This is a tour of binder variants against a DUF5335 family protein from an unclassified Colwellia, with residues numbered sequentially along each chain shown.

Target sequence: MTKYEIEPFNWQYLLNQLSIELENKTIHVEIIGESIGDLFKARDMTLIELIYDNKKDTVKIVCDHLVHLIKSPLTISFQQDQGVMNAIEILDDNVKKNVVKFKDPFLVPRP

Starting binder, a nanobody: QVQLVESGGGLVQPGRSLRLSCAASGYTLSEYSTAWYRQAPGKQRELVASIFRNGRTDYADSVKGRFTISRDNGKNTVYLQMNSLKPEDTAVYYCNVFPLFYWGQGTQVTVSS

Modelled complex:
């Protein structure tokens, strides 16, 4: 498993691209605490929208049964395993890991 | 091997045009969204234009109406047509495909009288 941290200047574009690729696809959401492990799990959600609002410095995740806001994200990283992107991780300002896992991962171009 | 090679840069006077090329080998550009970025000395890299897999395009406000991104699937190449060039367009220009995680060497564009 490899994590690729994306630069803040590109958060809005990359999340918009990801939102388009995953629109109406099945995802899982996990929130993992610094010292306590899994704080929250939602499985088999249908993704409606995933955006970074640079004016509010907020990531918004909208699903069929969940709206999750992540204020002041510290890092945003794509997770890749064996040439497929299967998750995005957003570290929030309380050092919680907000992980969006994709049921159907997609291929990443390899160098 | 998968490679993206930027070309077409140069030194031009204000008001002139250049066309940049992003040629790919090892994968098919029509299967990915492609974007052009630029970085001027001492500044952060910024998004300039993007073309989606379905052909939709987006542009930074600073280049709307002057730059056009396009894709030629037969040549496996994405272009950036840059018209009405200004000194503030001076930068190294990079192409990238979503979600590729590395940068090439880029192509230098210098707009100066």
């Amino acid at each position: 498993m490899t994590k690729y941290e994306i630069e803040p200047f590109n958060w809005q574009y990359l999340l918009n691209q990801l939102s388009i690729e995953l629109e109406n696809k099945t995802i899982h959401v996990e929130i993992i605490g610094e010292s306590i492990g899994d704080l929250f799990k939602a499985r088999d959600m249908t993704l409606i929208e995933l955006i970074y609002d640079n004016k509010k410095d907020t990531v918004k995740i909208v699903c069929d049964h969940l709206v999750h806001l992540i204020k002041s994200p510290l890092t945003i990283s794509f997770q890749q395993d064996q040439g497929v992107m299967n998750a995005i991780e957003i570290l929030d300002d309380n050092v919680k890991k907000n992980v969006v896992k994709f049921k159907d991962p997609f291929l990443v171009p390899r160098p | 091997q998968v490679q993206l090679v930027e070309s077409g840069g140069g030194l031009v006077q204000p008001g002139r045009s250049l066309r940049l090329s992003c040629a790919a080998s090892g994968y098919t550009l029509s299967e990915y969204s492609t974007a052009w970025y630029r970085q001027a000395p001492g500044k952060q890299r910024e998004l300039v234009a993007s073309i989606f897999r379905n052909g939709r395009t987006d542009y930074a406000d600073s280049v709307k109406g002057r730059f056009t991104i396009s894709r030629d699937n037969g040549k496996n190449t994405v272009y950036l047509q840059m018209n009405s060039l200004k000194p503030e367009d001076t930068a190294v220009y990079y192409c990238n495909v979503f979600p590729l995680f590395y940068w090439g060497q880029g192509t230098q564009v210098t707009v100066s009288s």

Structures and outcomes alike are computed, not measured: each change in binding is a structure prediction model's judgement of the variant's interface.

Is S33Q+Y102W expected to increase the affinity of the binder for the target, compared with the template, meaning the best design so far (for now, the starting binder)? In the template, the binder's Ser33, in CDR1, hydrogen-bonds to the target's Gln17, while Tyr102, in CDR3, packs against the target's Pro111. No; a large decrease is expected. Gln33 keeps a hydrogen bond to Gln17, but Trp102 has no steady contact with the target. The binder also shifts, and its Tyr37 loses both its packing on Phe9 and its hydrogen bond to Asn10. The longer side chain at 33 and the bulkier one at 102 may both fit poorly, but this variant can't separate them. The template stays as it was.

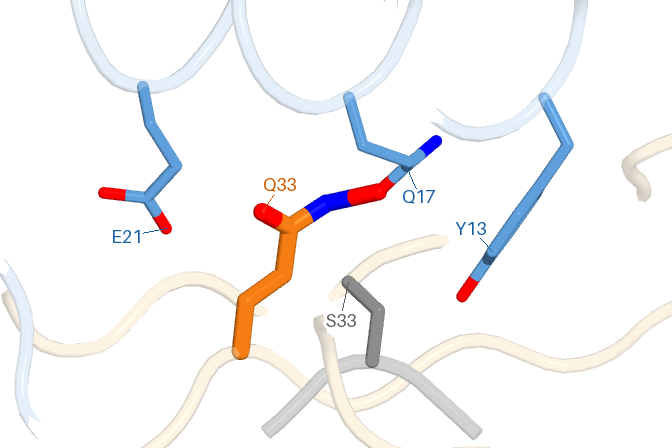
S33Q, with the old side chain in gray, the new one in orange and the target's Tyr13, Gln17 and Glu21 in blue. Here and below, any dashes link polar atoms that lie close in one sampled model; some don't hold up in repeat predictions, and the text doesn't count them.

Suppose L100E were present. Would this binder become a poorer binder of the target? Leu100 sits in CDR3, where it makes only marginal contact with the target's Pro109. Yes, a much poorer one by prediction. The model finds no placement of Glu100 that it trusts, so there are no new contacts to read. A likely reason is that a negative charge is poorly suited to a nonpolar neighbor such as proline. Leu100 stays.

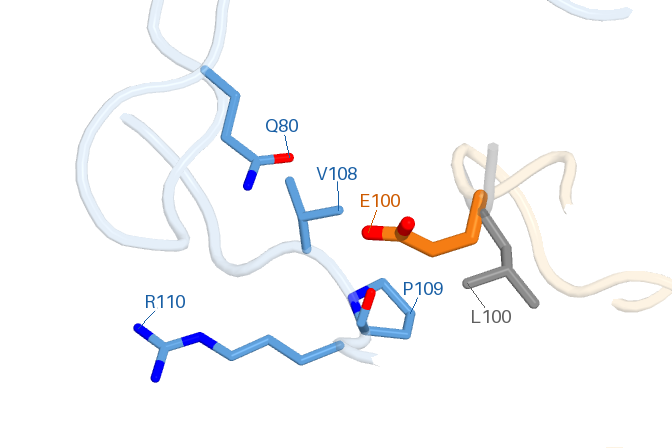
L100E, laid onto the earlier design's pose, near the target's Gln80, Val108, Pro109 and Arg110.

Does S50T reduce the binder's affinity for the target? Ser50, in CDR2, packs on the target's Tyr13. No, affinity seems to increase, by a clear step. Thr50 now hydrogen-bonds to Gln17. The binder settles differently: Ser33 turns from Gln17 to Glu21, and Tyr32 adds packing on Leu107 and Val108, though Ala35 loses Tyr13 and Tyr37 loses Phe9. Threonine keeps serine's hydroxyl and adds a methyl group, which may favor this new arrangement. S50T is carried forward into the template.

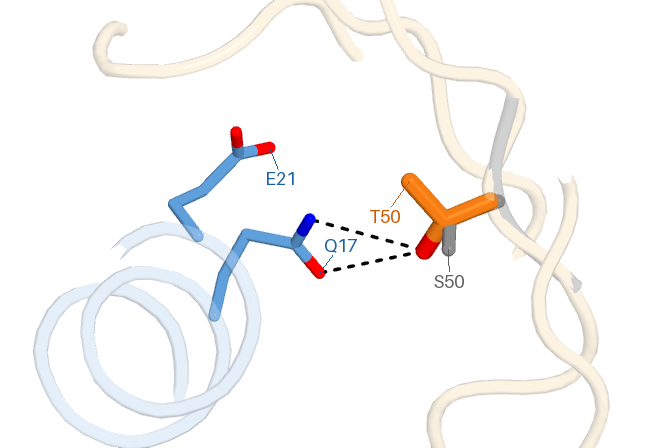
S50T, with the old binder laid onto the new pose, beside the target's Gln17 and Glu21.

If you have time, could you check for me whether P99L+L100I gives the target a stronger partner than the template? Both residues are neighbors in CDR3. Pro99 packs on the target's Phe78, Met85 and Val108, and Leu100 on Tyr4, Val108 and Pro109. No, a far weaker one is predicted. Leu99 gives up Phe78 for Pro109, and Ile100 is left with Pro109 alone. Tyr32 swaps Leu107, Val108 and Pro109 for Phe106. Even a new salt bridge from Arg53 to the target's Glu21 doesn't rescue the result. All four side chains are nonpolar, so shape is the likelier trouble, though the blame can't be split here. Neither edit is kept.

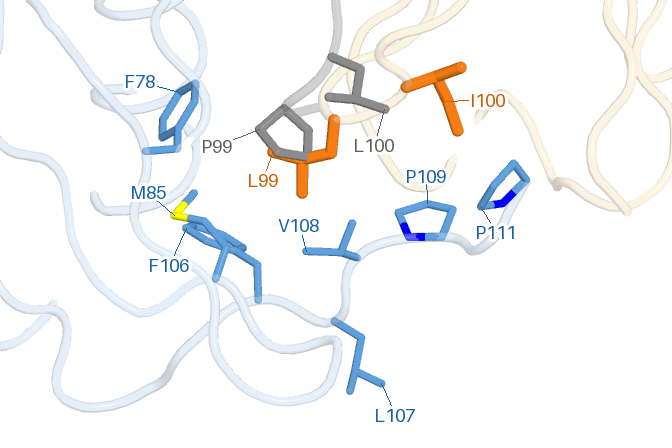
P99L+L100I, with the target's Phe78, Met85, Phe106, Leu107, Val108, Pro109 and Pro111.

Does F101W+Y102H sacrifice binding strength? In CDR3, Phe101 packs on the target's Asn10, Tyr13 and Leu14, and its backbone hydrogen-bonds to Asn10. Tyr102 now hydrogen-bonds to the target's Tyr4. Yes, much of the predicted strength is sacrificed. The model can't place either new residue reliably. Tryptophan may be too large for the space phenylalanine fills, but histidine arrived with it and could share the fault. The template is unchanged.

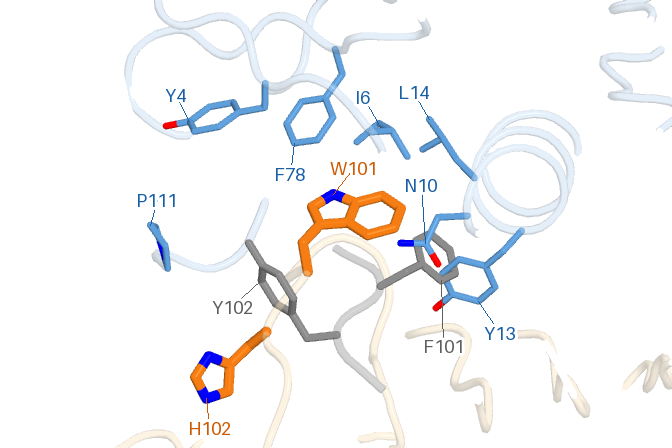
F101W+Y102H, with the target's Tyr4, Ile6, Asn10, Tyr13, Leu14, Phe78 and Pro111.

Is L100P expected to increase the affinity of the binder for the target? Leu100 packs on the target's Tyr4, Val108 and Pro109. No; a decrease is expected, a plain one. Pro100 packs on Tyr13 instead, and its neighbor Phe101 gains Phe78 but loses its packing on Asn10, Tyr13 and Leu14. Proline is smaller and more rigid than leucine, which probably redirects this stretch of the loop. Leu100 remains.

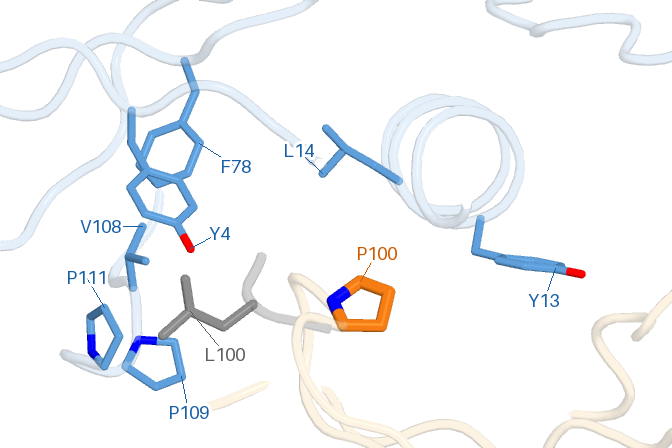
L100P, with the target's Tyr4, Tyr13, Leu14, Phe78, Val108, Pro109 and Pro111.

Suppose P99N were present. Would this binder become a poorer binder of the target? Pro99 packs on the target's Phe78, Met85 and Val108, all nonpolar. Yes, a much poorer one by prediction, with no trustworthy position for Asn99. The likely reason is polarity: asparagine's amide has little to gain among such greasy neighbors. Pro99 stays.

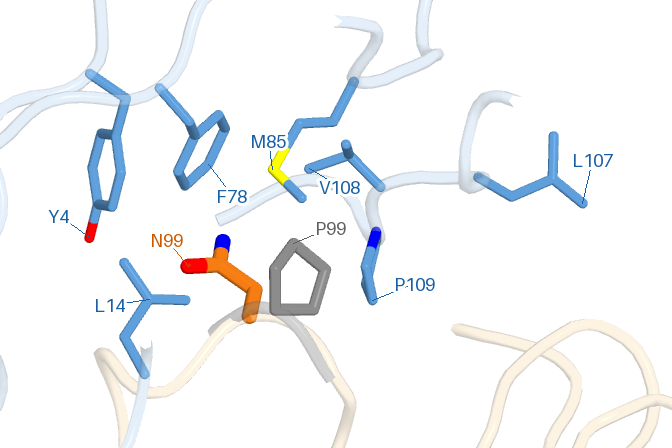
P99N, laid onto the earlier design's pose, near the target's Tyr4, Leu14, Phe78, Met85, Leu107, Val108 and Pro109.

Does D58L reduce the binder's affinity for the target? Asp58 lies toward the end of CDR2 and only grazes the target's Ile20. No, affinity seems to increase, and plainly so. Yet Leu58 also only grazes Ile20, and elsewhere Val97 even loses its packing on Pro109. The contacts don't explain the gain. Perhaps a nonpolar side chain is simply more at ease near isoleucine than a charged one. D58L joins S50T in the template.

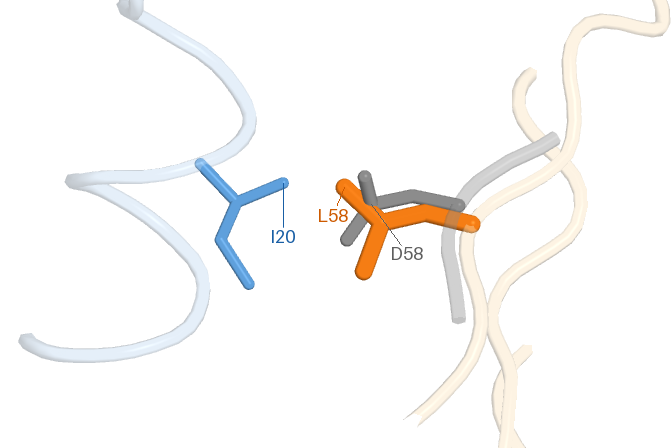
D58L, beside the target's Ile20.

If you have time, could you check for me whether Y32I+F101I gives the target a stronger partner than the template? Tyr32, in CDR1, packs on the target's Leu107, Val108 and Pro109. Phe101, in CDR3, packs on Asn10, Tyr13 and Leu14, with its backbone hydrogen-bonded to Asn10. No, a weaker one is predicted. Ile32 reaches only Pro109, and Ile101 loses Tyr13. Both edits replace a broad aromatic ring with a smaller side chain, which probably covers less of the target, but their shares can't be told apart. Both aromatic residues are retained.

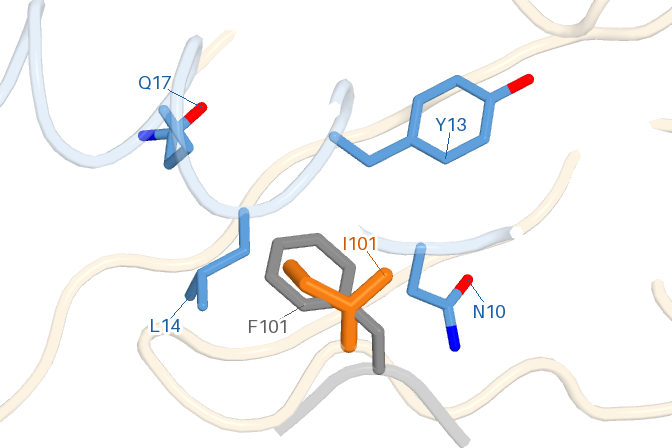
F101I, with the target's Asn10, Tyr13, Leu14 and Gln17.

Does Y27D+L100W sacrifice binding strength? Tyr27, in CDR1, packs on the target's Pro109, and Leu100, in CDR3, on Val108 and Pro109. No, predicted strength improves, again by a clear step. Asp27 merely brushes Pro109 and Arg110. Trp100 packs on Tyr4, Phe78, Pro109, Arg110 and Pro111, and its side chain hydrogen-bonds to the backbone of Pro109. Gln1 now packs on Pro111, and Val97 regains Pro109. The large aromatic surface of tryptophan is a plausible source of the gain, though Asp27 came with it and its effect isn't isolated. Both edits are carried forward.

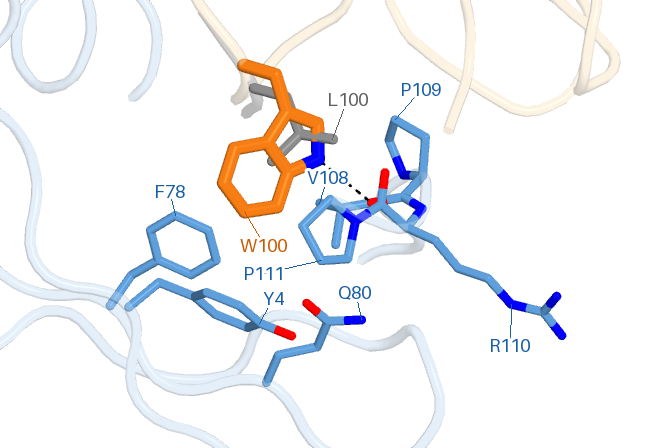
L100W, with the target's Tyr4, Phe78, Gln80, Val108, Pro109, Arg110 and Pro111.

Is P99L expected to increase the affinity of the binder for the target, now that Trp100 is next door? Pro99 packs on the target's Phe78 and Val108. No; a large decrease is expected. Leu99 touches Phe78, Met85 and Pro109, but Val108 is lost, and so is the packing of Gln1 on Pro111 and of Val2 and Val97 on Pro109. With no other edit present, the fault lies with this one. Leucine is nonpolar too, so proline's rigidity probably matters for holding the loop. Pro99 stays.

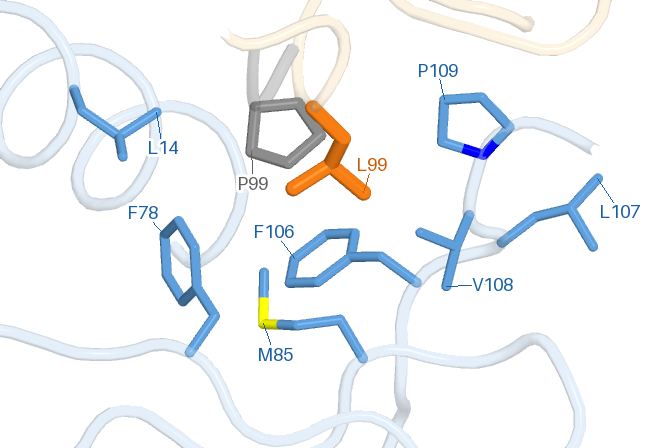
P99L, with the target's Leu14, Phe78, Met85, Phe106, Leu107, Val108 and Pro109.

Suppose Y32K+F101M were present. Would this binder become a poorer binder of the target? Tyr32 packs on the target's Leu107, Val108 and Pro109, and Phe101 on Asn10, Tyr13 and Leu14. Yes, a poorer one is predicted. Lys32 loses Leu107, while Met101 keeps all three partners and adds a backbone hydrogen bond to Asn10. Elsewhere, Tyr37 loses Tyr13 and Arg45 loses Phe9. The listed contacts at 101 look sound, so the loss of an aromatic ring at one or both positions is only a tentative explanation. The template holds.

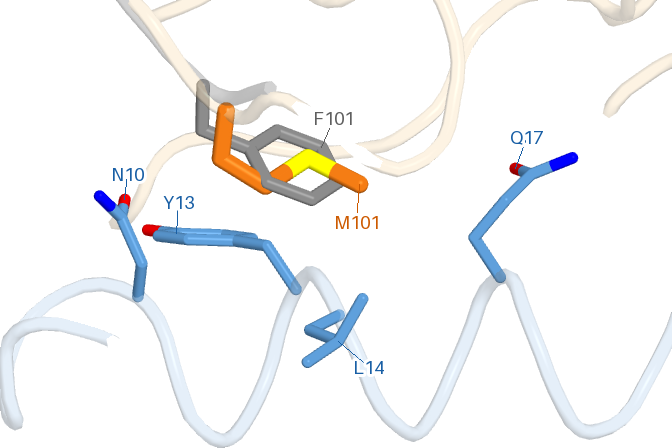
F101M, with the target's Asn10, Tyr13, Leu14 and Gln17.

Does E31W+F98M reduce the binder's affinity for the target? Glu31, in CDR1, barely reaches the target's Leu107. Phe98, in CDR3, is deeply engaged, packing on Leu14, Gln17, Leu18, Glu21, Met85 and Phe106. No, affinity seems steady. Trp31 reaches no further than Glu31 did, and Met98 keeps Gln17, Leu18, Glu21 and Phe106 while losing Leu14 and Met85. Methionine is also long and nonpolar, which may be why it serves here, unless Trp31 offsets a small cost. With no gain, neither edit is adopted.

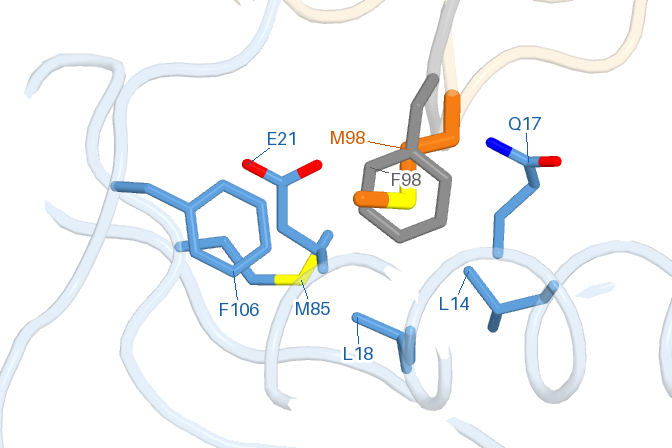
F98M, with the target's Leu14, Gln17, Leu18, Glu21, Met85 and Phe106.

If you have time, could you check for me whether F98Y gives the target a stronger partner than the template? It concerns the same well-packed Phe98, and tyrosine differs from it by a single hydroxyl. No, a far weaker one is predicted, and the model has no reliable pose to offer for Tyr98. The added polar group is probably unwelcome in a largely nonpolar pocket. Phe98 stays.

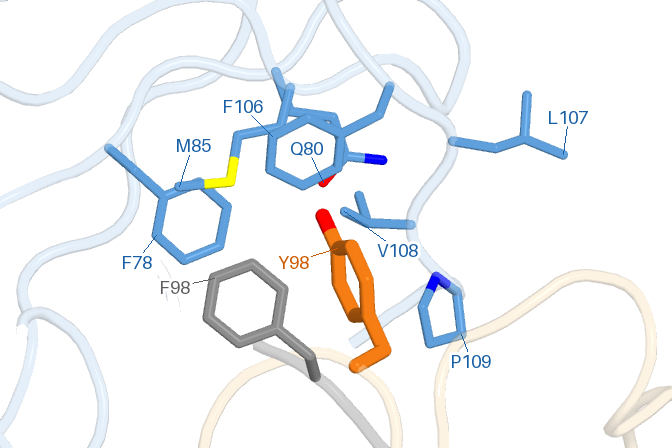
F98Y, laid onto the earlier design's pose, near the target's Phe78, Gln80, Met85, Phe106, Leu107, Val108 and Pro109.

Does T50N sacrifice binding strength? Thr50, gained earlier in CDR2, hydrogen-bonds to the target's Gln17. No, predicted strength is preserved. Asn50 also hydrogen-bonds to Gln17, so a second small polar side chain appears to do the same job. As it brings no improvement, Thr50 stays.

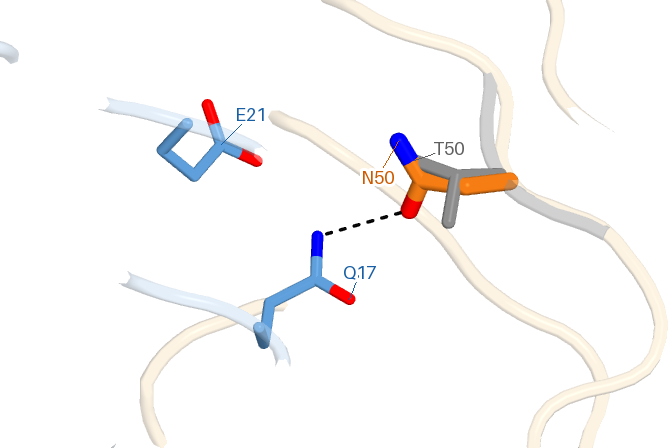
T50N, beside the target's Gln17 and Glu21.

Is S33L expected to increase the affinity of the binder for the target? Ser33, in CDR1, hydrogen-bonds to the target's Glu21. No; a large decrease is expected. Leu33 barely meets Gln17 and Glu21, and the hydrogen bond is gone. A nonpolar side chain can't replace that bond, which probably leaves the charged Glu21 poorly satisfied. Ser33 stays.

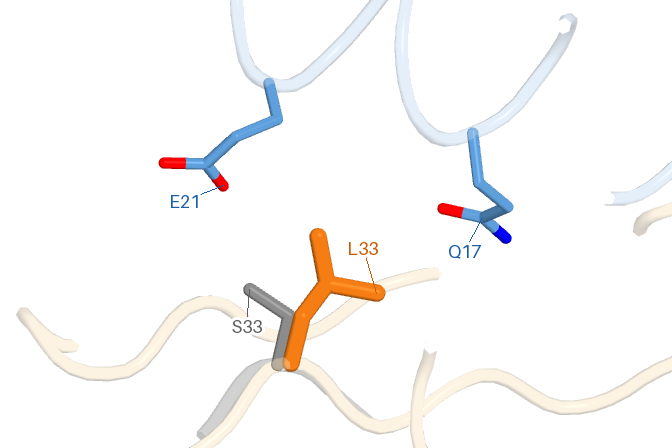
S33L, beside the target's Gln17 and Glu21.

The best design is therefore the template carrying S50T, D58L, Y27D and L100W. It is predicted to be a far better binder than the start, with a confidently modelled interface.

Final binder: QVQLVESGGGLVQPGRSLRLSCAASGDTLSEYSTAWYRQAPGKQRELVATIFRNGRTLYADSVKGRFTISRDNGKNTVYLQMNSLKPEDTAVYYCNVFPWFYWGQGTQVTVSS

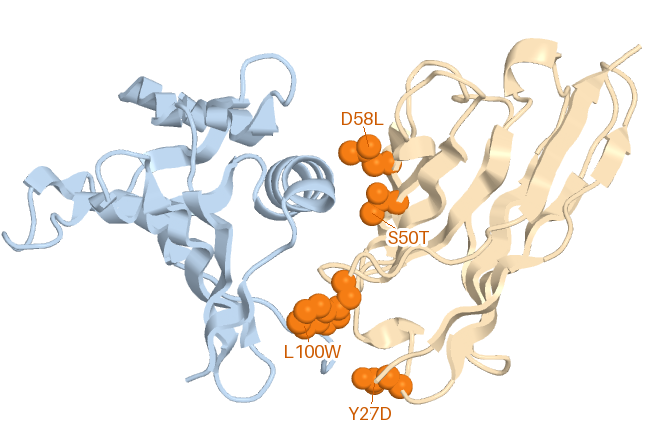
The whole final complex, with the target in pale blue, the binder in pale orange and the side chains that differ from the start as orange spheres.

What, then, does this target want from a binder? The predictions favor a CDR3 that is nonpolar and precisely shaped. Position 98 calls for a long nonpolar side chain: phenylalanine, or apparently methionine, but not tyrosine. Position 99 wants proline, since asparagine and leucine each fail alone. Position 100 seems to reward tryptophan, with the caveat that Y27D came with it; proline is worse there than leucine, and glutamate much worse. Phenylalanine looks best at 101, though every replacement was tried alongside another edit, and the same doubt covers keeping Tyr32 and Tyr102.

Facing Gln17 and Glu21, the predictions favor small polar groups: serine at 33, where leucine fails alone and glutamine fails in company, and threonine or asparagine at 50. At 58, leucine is favored over aspartate, for reasons the contacts leave open. Above all, avoid placing charge or extra polarity in the nonpolar CDR3 contacts, and avoid giving up the hydrogen bond at 33.